The target is a pyridoxamine 5'-phosphate oxidase family protein from a Dehalococcoidia bacterium.

Target sequence: MTEYGELIAKKLTAKLPEDKLKERIATMFKEQTMCVIATASSDGQPRATPLECFAEGITLYIFADPGTKIENIKVNPKVSVTICNQLKPSWKGDDWKTHKAIKITGLATILEPDEPESIHTRKEVIHWQEFVGALGRDTTEPPKGLVIKVEPKKIEYSESELMTEGYSSKQIWEAPA

Starting minibinder: SPEEAEDARLTAEFQSLVNQFLAAKEAMLANGSDEDDIDPAMIVGSHLVRRFLGTTDLDEKRRVIAAMQRLIAQMRS

Predicted complex (target, then binder):
């Protein structure tokens, strides 16, 4: 029986302390720049849109152009966001240990370009200053555009390697009531 | 040094291309391009910027410049 099979059979249930879990989530947000955001129209028609996302703590920000995702959020702020690292084509050796995934249940709002939080986010969180600052000094303003702000209510974090440390591979963070 | 001078030239060229890329996006929006054309272009453009900033290899910088030029041409077609 493989190490993976033995660990799965243990049905581990141990939880990470909250501060350690938030640290793991924040680390994955920094490692993965792509997400899929699921939005829905007022009558429930889902739309899944792959977009680049950025984080400040566990809050996500997406620089976005107009489209169905924006129209949906304006009438229905309930969103789901998933982030998954690239899967390897083989589960040989220790490849299974690299798997990580995040599922977020949360609320989205649209920040208009002239709002102070949008300006802060485009400069400091989305790293547009790094984009143009590394190519020139601070003489270029960030591109104007909409920002989707996602505030998580619940984050389901999966990390297969946690089982080698005696923890459940599936961890849950929930926003305080 | 000659390497520093070439690095500066490539950086200036790439900065000009980034401005052209952002202008091409604005033109797509003005012409009514939908999100299925714009969103992938922004993802690829952002990836190319990360590649440029993440290397000290001048040949890699030249490859990224060529890729950005192709992206801009596609956005304008």
């Amino acid at each position: 029986m493989t190490e993976y099979g033995e660990l799965i059979a243990k049905k581990l249930t141990a939880k990470l302390p909250e501060d350690k879990l938030k640290e793991r989530i924040a680390t994955m947000f920094k490692e993965q720049t792509m997400c899929v955001i699921a939005t829905a129209s007022s009558d429930g028609q889902p739309r899944a849109t792959p977009l680049e996302c950025f984080a400040e703590g566990i809050t996500l920000y997406i620089f976005a152009d107009p489209g169905t995702k924006i129209e949906n959020i304006k009438v229905n702020p309930k969103v789901s966001v998933t982030i998954c690292n690239q899967l390897k084509p083989s589960w040989k050796g220790d490849d299974w240990k690299t798997h990580k995934a995040i599922k977020i249940t949360g609320l989205a709002t649209i920040l208009e370009p002239d709002e102070p939080e949008s300006i802060h986010t485009r400069k400091e969180v989305i790293h547009w200053q790094e984009f143009v600052g590394a190519l020139g000094r601070d003489t270029t303003e960030p591109p104007k555009g909409l920002v989707i702000k996602v505030e998580p209510k619940k984050i389901e974090y999966s990390e297969s390697e946690l089982m080698t440390e005696g923890y459940s591979s599936k961890q849950i963070w929930e926003a305080p009531a | 040094s000659p390497e520093e001078a070439e690095d500066a030239r490539l950086t200036a060229e790439f900065q000009s291309l980034v401005n052209q890329f952002l202008a091409a996006k604005e033109a797509m929006l003005a012409n009514g391009s939908d999100e299925d054309d714009i969103d992938p272009a922004m993802i690829v453009g952002s990836h190319l910027v990360r590649r440029f900033l993440g290397t000290t290899d001048l040949d890699e910088k030249r490859r990224v410049i060529a890729a950005m030029q192709r992206l801009i041409a596609q956005m304008r077609s």

All structures and binding changes here came from a computational model judging predicted interfaces, not from measurement.

In the first step, binding was evaluated for the binder mutations Ile43→Val and Ser46→Gln, which together hurt predicted binding. Both sites lay on helix 2, where Ile43 had rested against the target's Met34 and Ser46 had hydrogen-bonded to the target's Glu52. The variant could not be placed reliably. Valine may have been too short or glutamine too long, but the two effects could not be separated. The starting design remained the incumbent, the best design so far.

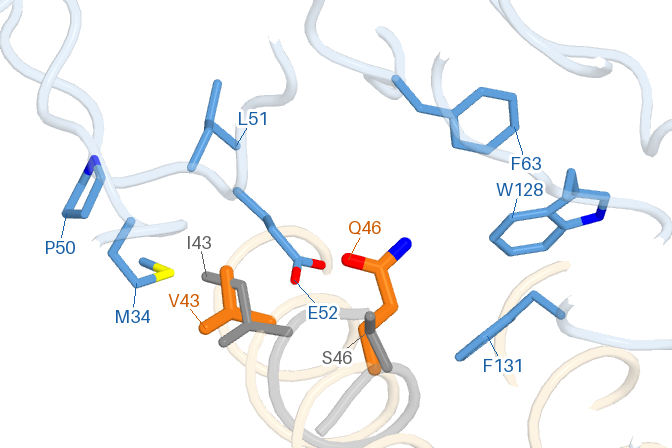
Ile43→Val and Ser46→Gln with target Met34, Leu51, Glu52 and Phe131, showing old side chains in gray, new ones in orange and target residues in blue. The close-ups each come from a single predicted structure, whose polar contacts are dashed; the discussion ignores those that don't recur across predictions.

It was through Lys25→Ser, Glu35→Ser and Arg50→Lys that the incumbent was modified next, and its predicted affinity fell sharply. Lys25, on helix 1, had formed a salt bridge with target Asp65. On helix 2, Glu35 had paired with target Arg47 and Lys69 and hydrogen-bonded to the backbone of target Thr68, while Arg50 had paired with target Glu52. No trustworthy pose emerged. Lysine preserved a charge but the serines removed two, making them the likelier cause. The mutations were discarded.

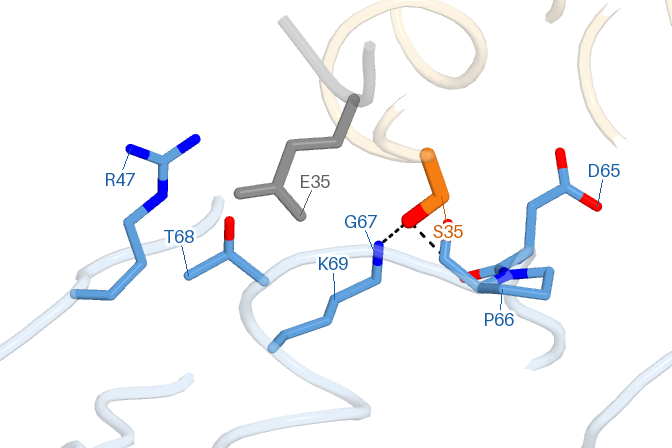
Glu35→Ser with target Arg47, Thr68, Lys69 and neighbouring residues.

The variant carrying Glu35→Lys, Arg50→Gln and Phe52→Trp, modelled with the target, seemed a far weaker binder. Its position on the target was uncertain, so explanations rested on the old contacts. Lysine put a positive charge where the target's Arg47 and Lys69 could repel it, and neutral glutamine could not form a salt bridge with target Glu52. Tryptophan also enlarged a helix 2 side chain that had touched target Leu135. The incumbent stood.

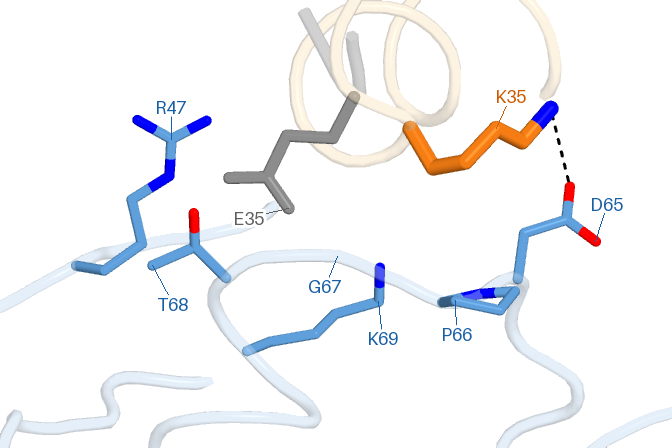
Glu35→Lys with target Arg47, Gly67, Thr68 and Lys69.

The fourth step evaluated Leu22→Glu and Asp36→Asn, which neither helped nor hurt predicted binding. On helix 1, Leu22 had lain against target Pro143, whereas glutamate formed a salt bridge with target Arg137. On helix 2, Asp36 had paired with target Arg47, which asparagine only grazed. One charge pair gained may have offset one lost, and neither mutation was kept.

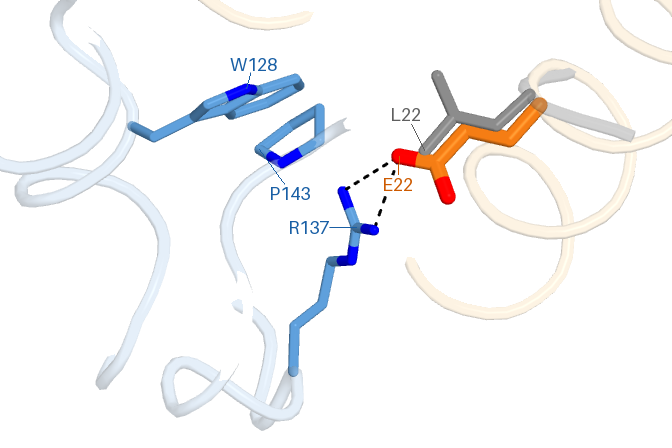
Leu22→Glu with target Trp128, Arg137 and Pro143.

With Gln15→His and Pro40→Asn, the binder's predicted affinity rose. Gln15, on helix 1, had touched target Leu135 and hydrogen-bonded to its backbone. Histidine instead bonded to the backbone of target Gly133 and Ala134 and lay along Ala134, Leu135 and Gly136. A polar ring plausibly suited this helix end, where backbone carbonyls are typically exposed. Position 40 had no lasting target contact before or after, though removing a proline from helix 2 could have mattered indirectly.

Elsewhere, the binder's Glu35 gained a further hydrogen bond to target Thr68 but lost its salt bridge to Lys69, and the binder's Phe14 and Phe52 left target Leu135. This variant became the incumbent.

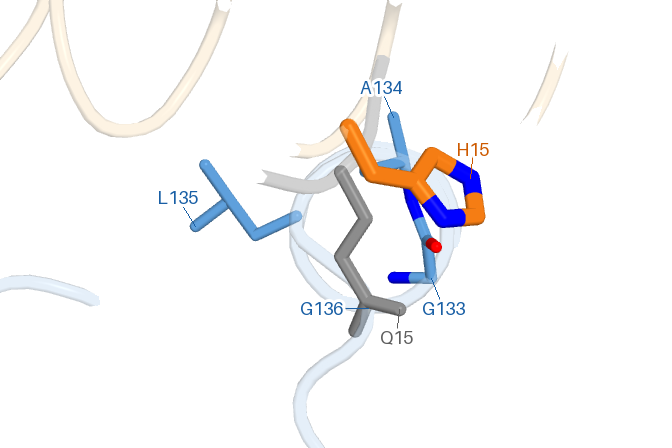
Gln15→His with target Gly133, Ala134, Leu135 and Gly136.

The Leu22→Lys, Ile38→Ser and Ser46→Glu variant appeared in the model to bind far more weakly. In the incumbent, Leu22 had contacted target Leu135, Ile38 on helix 2 had contacted target Asp65, and Ser46 had bonded to target Glu52. The new complex had no dependable arrangement. Glutamate at 46 would have set one acid against another, while the other mutations gave up nonpolar surface. Any of these could have contributed, and all were dropped.

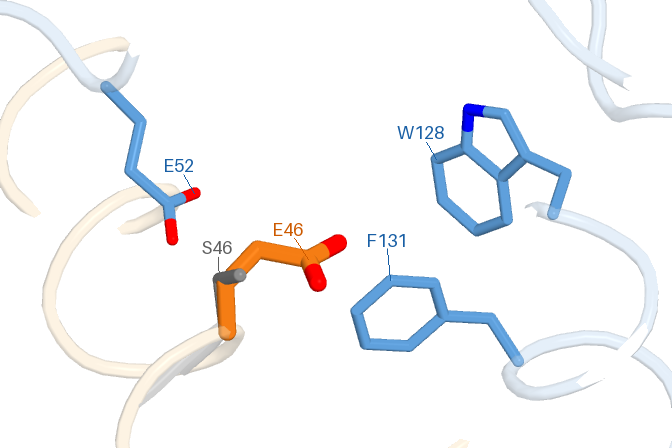
Ser46→Glu, overlaid on the earlier design's pose, with target Glu52, Trp128 and Phe131.

In the seventh step, Val18→Gly and Leu22→Phe together helped predicted binding. Both old side chains, a turn apart on helix 1, had leaned on target Leu135. Glycine scarcely reached it, but phenylalanine spread across target Phe131, Val132, Leu135 and Arg137. The ring suited this largely hydrophobic patch, and glycine may have made room for it, though neither mutation was tested alone.

The binder's Phe14 and Val49 also gained contact with target Leu135, and its Met42 with target Phe131. Its His15 lost hold of target Ala134, and its Lys25 kept the salt bridge to target Asp65 with less packing. Both mutations entered the incumbent.

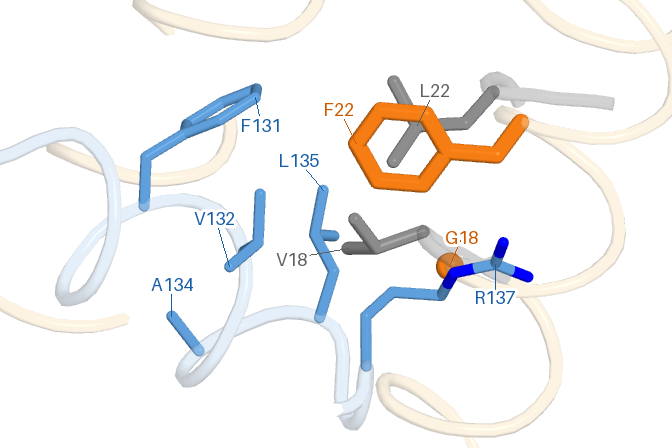
Leu22→Phe and Val18→Gly with target Phe131, Val132, Leu135 and Arg137.

Under Pro2→Ala, Asn19→His and Leu53→Ile, predicted affinity held steady. Position 2, at the start of helix 1, stayed clear of the target. Further along that helix, Asn19 had hydrogen-bonded to target Arg137, and histidine bonded to the backbone of target Gly136 instead. On helix 2, position 53 moved its contact from target Ala134 to Glu130. These looked like even exchanges, and the incumbent was retained.

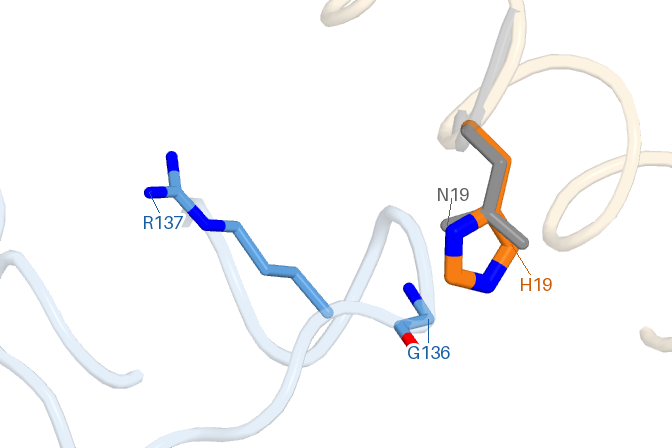
Asn19→His with target Gly136 and Arg137.

Modelled in complex, the Pro2→Ala and Arg50→Lys variant seemed no different as a binder. Position 2 again made no stable contact, and lysine kept arginine's salt bridge to target Glu52. Positive charge at 50 therefore appeared to matter more than which residue supplied it, supporting the suspicion that fell on the serines in the second step. The variant was not adopted.

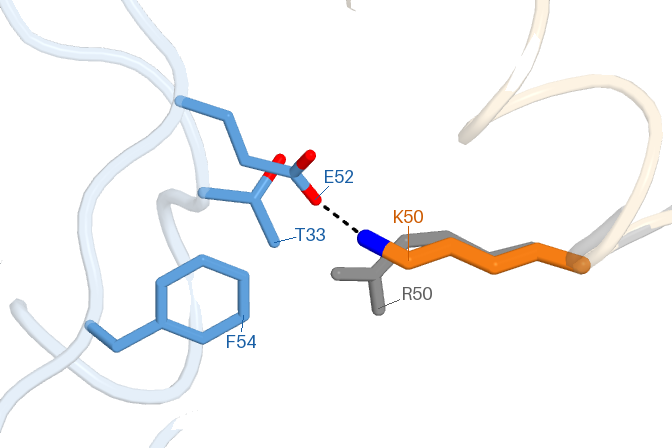
Arg50→Lys with target Thr33, Glu52 and Phe54.

The tenth step tested Asn19→Tyr and His47→Thr, which left predicted binding about the same. Tyrosine traded the hydrogen bond to target Arg137 for one to the backbone of target Gly136, and lay against both residues. On helix 2, threonine lost the contact His47 had made with target Met34. The gain and loss may have cancelled, or both may have been minor. The incumbent was unchanged.

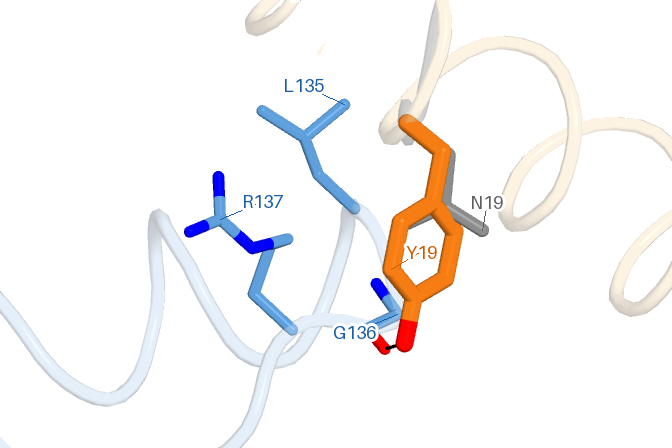
Asn19→Tyr with target Leu135, Gly136 and Arg137.

When Gly45→Met and Arg50→Leu were introduced into helix 2, predicted affinity dropped steeply. Gly45 had only brushed target Phe131. Methionine reached target Leu135, but the binder's Met42 lost its contact with Phe131. Leucine at 50 gave up the salt bridge to target Glu52 and found no replacement. The missing charge was a likely cause, although crowding by methionine could not be excluded. Both were rejected.

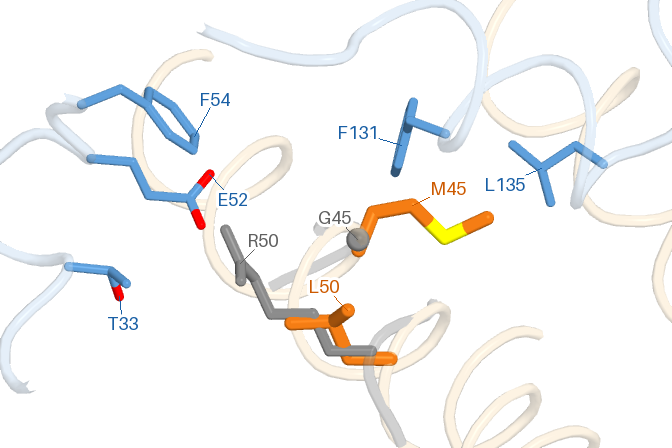
Arg50→Leu and Gly45→Met with target Glu52, Phe54, Phe131 and Leu135.

The Glu35→Pro and Arg50→Val variant was modelled as a much weaker binder. Proline kept only a contact with target Gly67, losing the salt bridge to target Arg47 and the hydrogen bonds to target Thr68. Valine no longer engaged target Glu52. The binder's Ile43 and Ser46 gained contacts with target Leu51 and Phe131, respectively, but these apparently could not replace the charged anchors at the two ends of helix 2. The incumbent stayed.

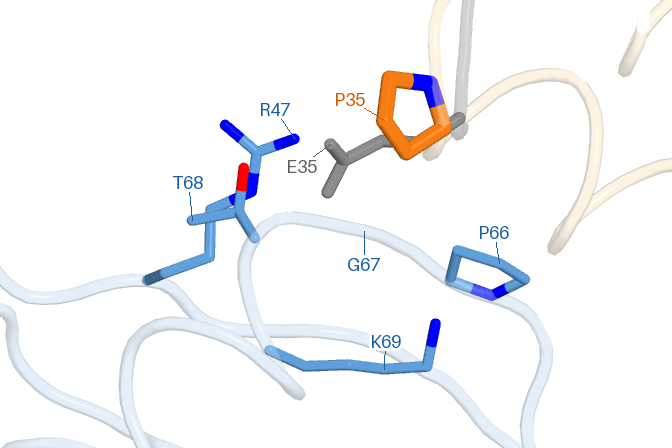
Glu35→Pro with target Arg47, Gly67, Thr68 and Lys69.

In the thirteenth step, Lys25→Tyr, Ile38→Glu and Asp39→Glu hurt predicted binding badly. Tyrosine reduced the salt bridge with target Asp65 to a hydrogen bond. Glutamate at 38 lost isoleucine's contact with that same acid, perhaps through repulsion, although the binder's Leu29 now touched it. At 39, on helix 2, glutamate preserved the contact with target Leu51 and the salt bridge to target Lys69, and no longer sat close to Asp65. Positions 25 and 38 were thus the stronger suspects, and nothing was carried forward.

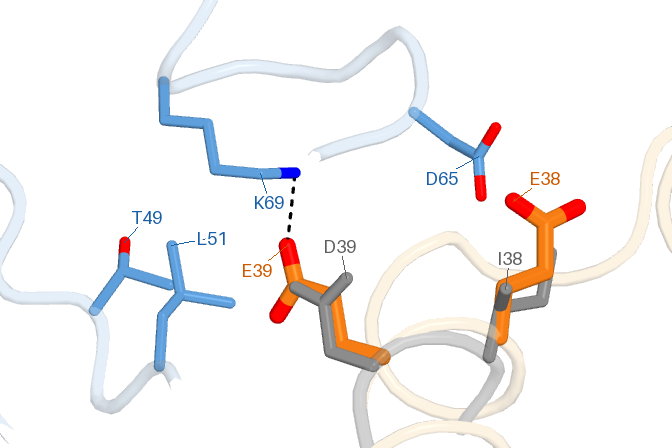
Asp39→Glu and Ile38→Glu with target Thr49, Leu51, Asp65 and Lys69.

The binder was then altered by His15→Trp and Glu35→Thr, and its computed affinity fell a long way. Tryptophan touched target Leu135 and Gly136 just as histidine had, though the nearby binder Asn19 lost its bond to target Arg137. Threonine, short and uncharged, kept only the contact with target Gly67. New contacts from the binder's Ile43 and Ser46, to target Pro50 and Phe131, did not compensate. With position 50 intact, this pointed more directly to a need for Glu35. The variant was set aside.

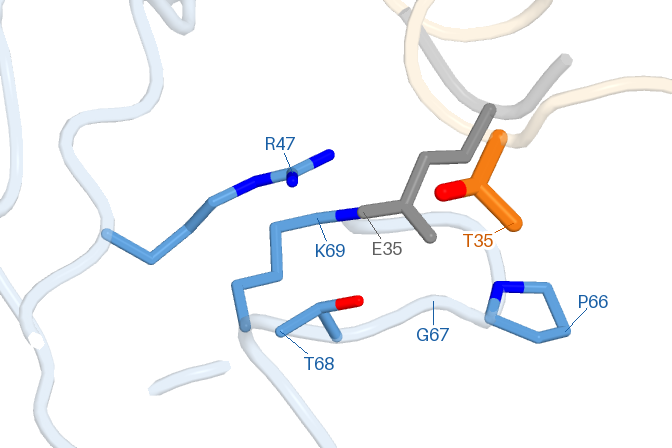
Glu35→Thr with target Arg47, Gly67, Thr68 and Lys69.

The Ser16→Ala, Asn19→His and Ile72→Val variant, modelled with the target, seemed a stronger binder. Histidine replaced the hydrogen bond to target Arg137 with one to the backbone of target Gly136, and also rested against Arg137. Neither position 16 on helix 1 nor position 72 on helix 3 held a target contact, though alanine may have stabilised its helix. Since Asn19→His had brought no gain with different partners in the eighth step, the contacts did not fully explain the result. All three mutations joined the incumbent.

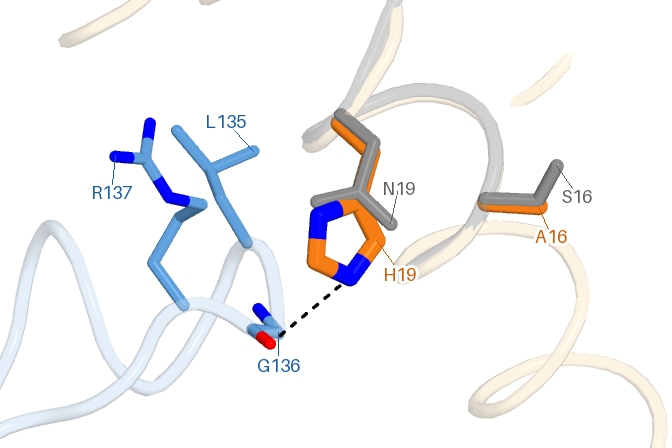
Asn19→His and Ser16→Ala with target Leu135, Gly136 and Arg137.

Binding was next evaluated for Gly18→Met, Asp39→Gly and Arg50→Pro, which greatly weakened it in the model. No credible pose was found. The mutations at 39 and 50 removed the partners of target Lys69 and Glu52 and put helix-disrupting residues into helix 2. Methionine, replacing a glycine that had hardly met target Leu135, may also have crowded the binder's Phe22. The incumbent was kept.

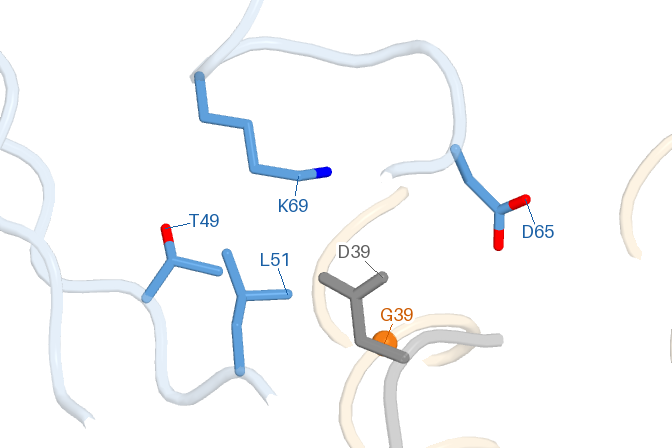
Asp39→Gly with target Thr49, Leu51, Asp65 and Lys69.

The best design overall came from the fifteenth step and carried Gln15→His, Ser16→Ala, Val18→Gly, Asn19→His, Leu22→Phe, Pro40→Asn and Ile72→Val. Its interface was modelled with confidence, and it was predicted to bind far better than the starting design.

Final sequence: SPEEAEDARLTAEFHALGHQFFAAKEAMLANGSDEDDIDNAMIVGSHLVRRFLGTTDLDEKRRVIAAMQRLVAQMRS

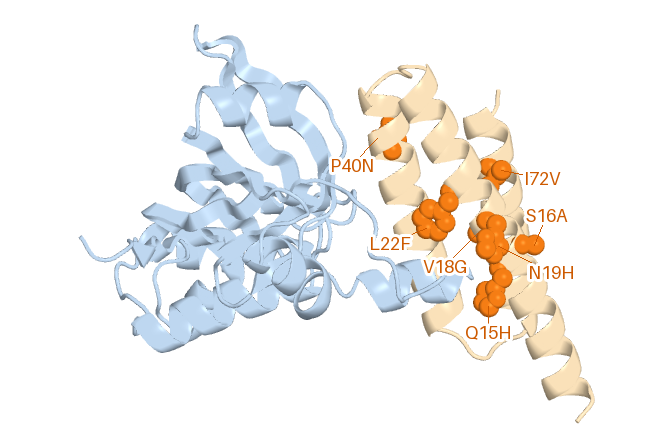
The final complex, with the target in pale blue, the binder in pale orange and side chains that differ from the start as orange spheres.

Against this target, the predictions favored keeping a set of complementary charges. These were binder Glu35 for target Arg47 and Thr68, a positive residue at binder position 50 for target Glu52 and, less certainly, binder Lys25 for target Asp65 and an acid at binder position 39 for target Lys69. They also favored covering the target's Phe131 and Leu135 with hydrophobic side chains, notably binder Phe22 beside a small residue at 18, supported by Phe14, Met42 and Val49. Polar rings at binder positions 15 and 19 suited the target's Leu135 to Arg137 stretch, although 19 accepted several residues.

The predictions disfavored every variant that removed the charge at binder position 35 or 50, or that replaced the binder's Ile38 or Ser46, particularly with an acid facing a target acid. Because mutations always came in groups, these preferences remained inferences, best supported at positions 35 and 50.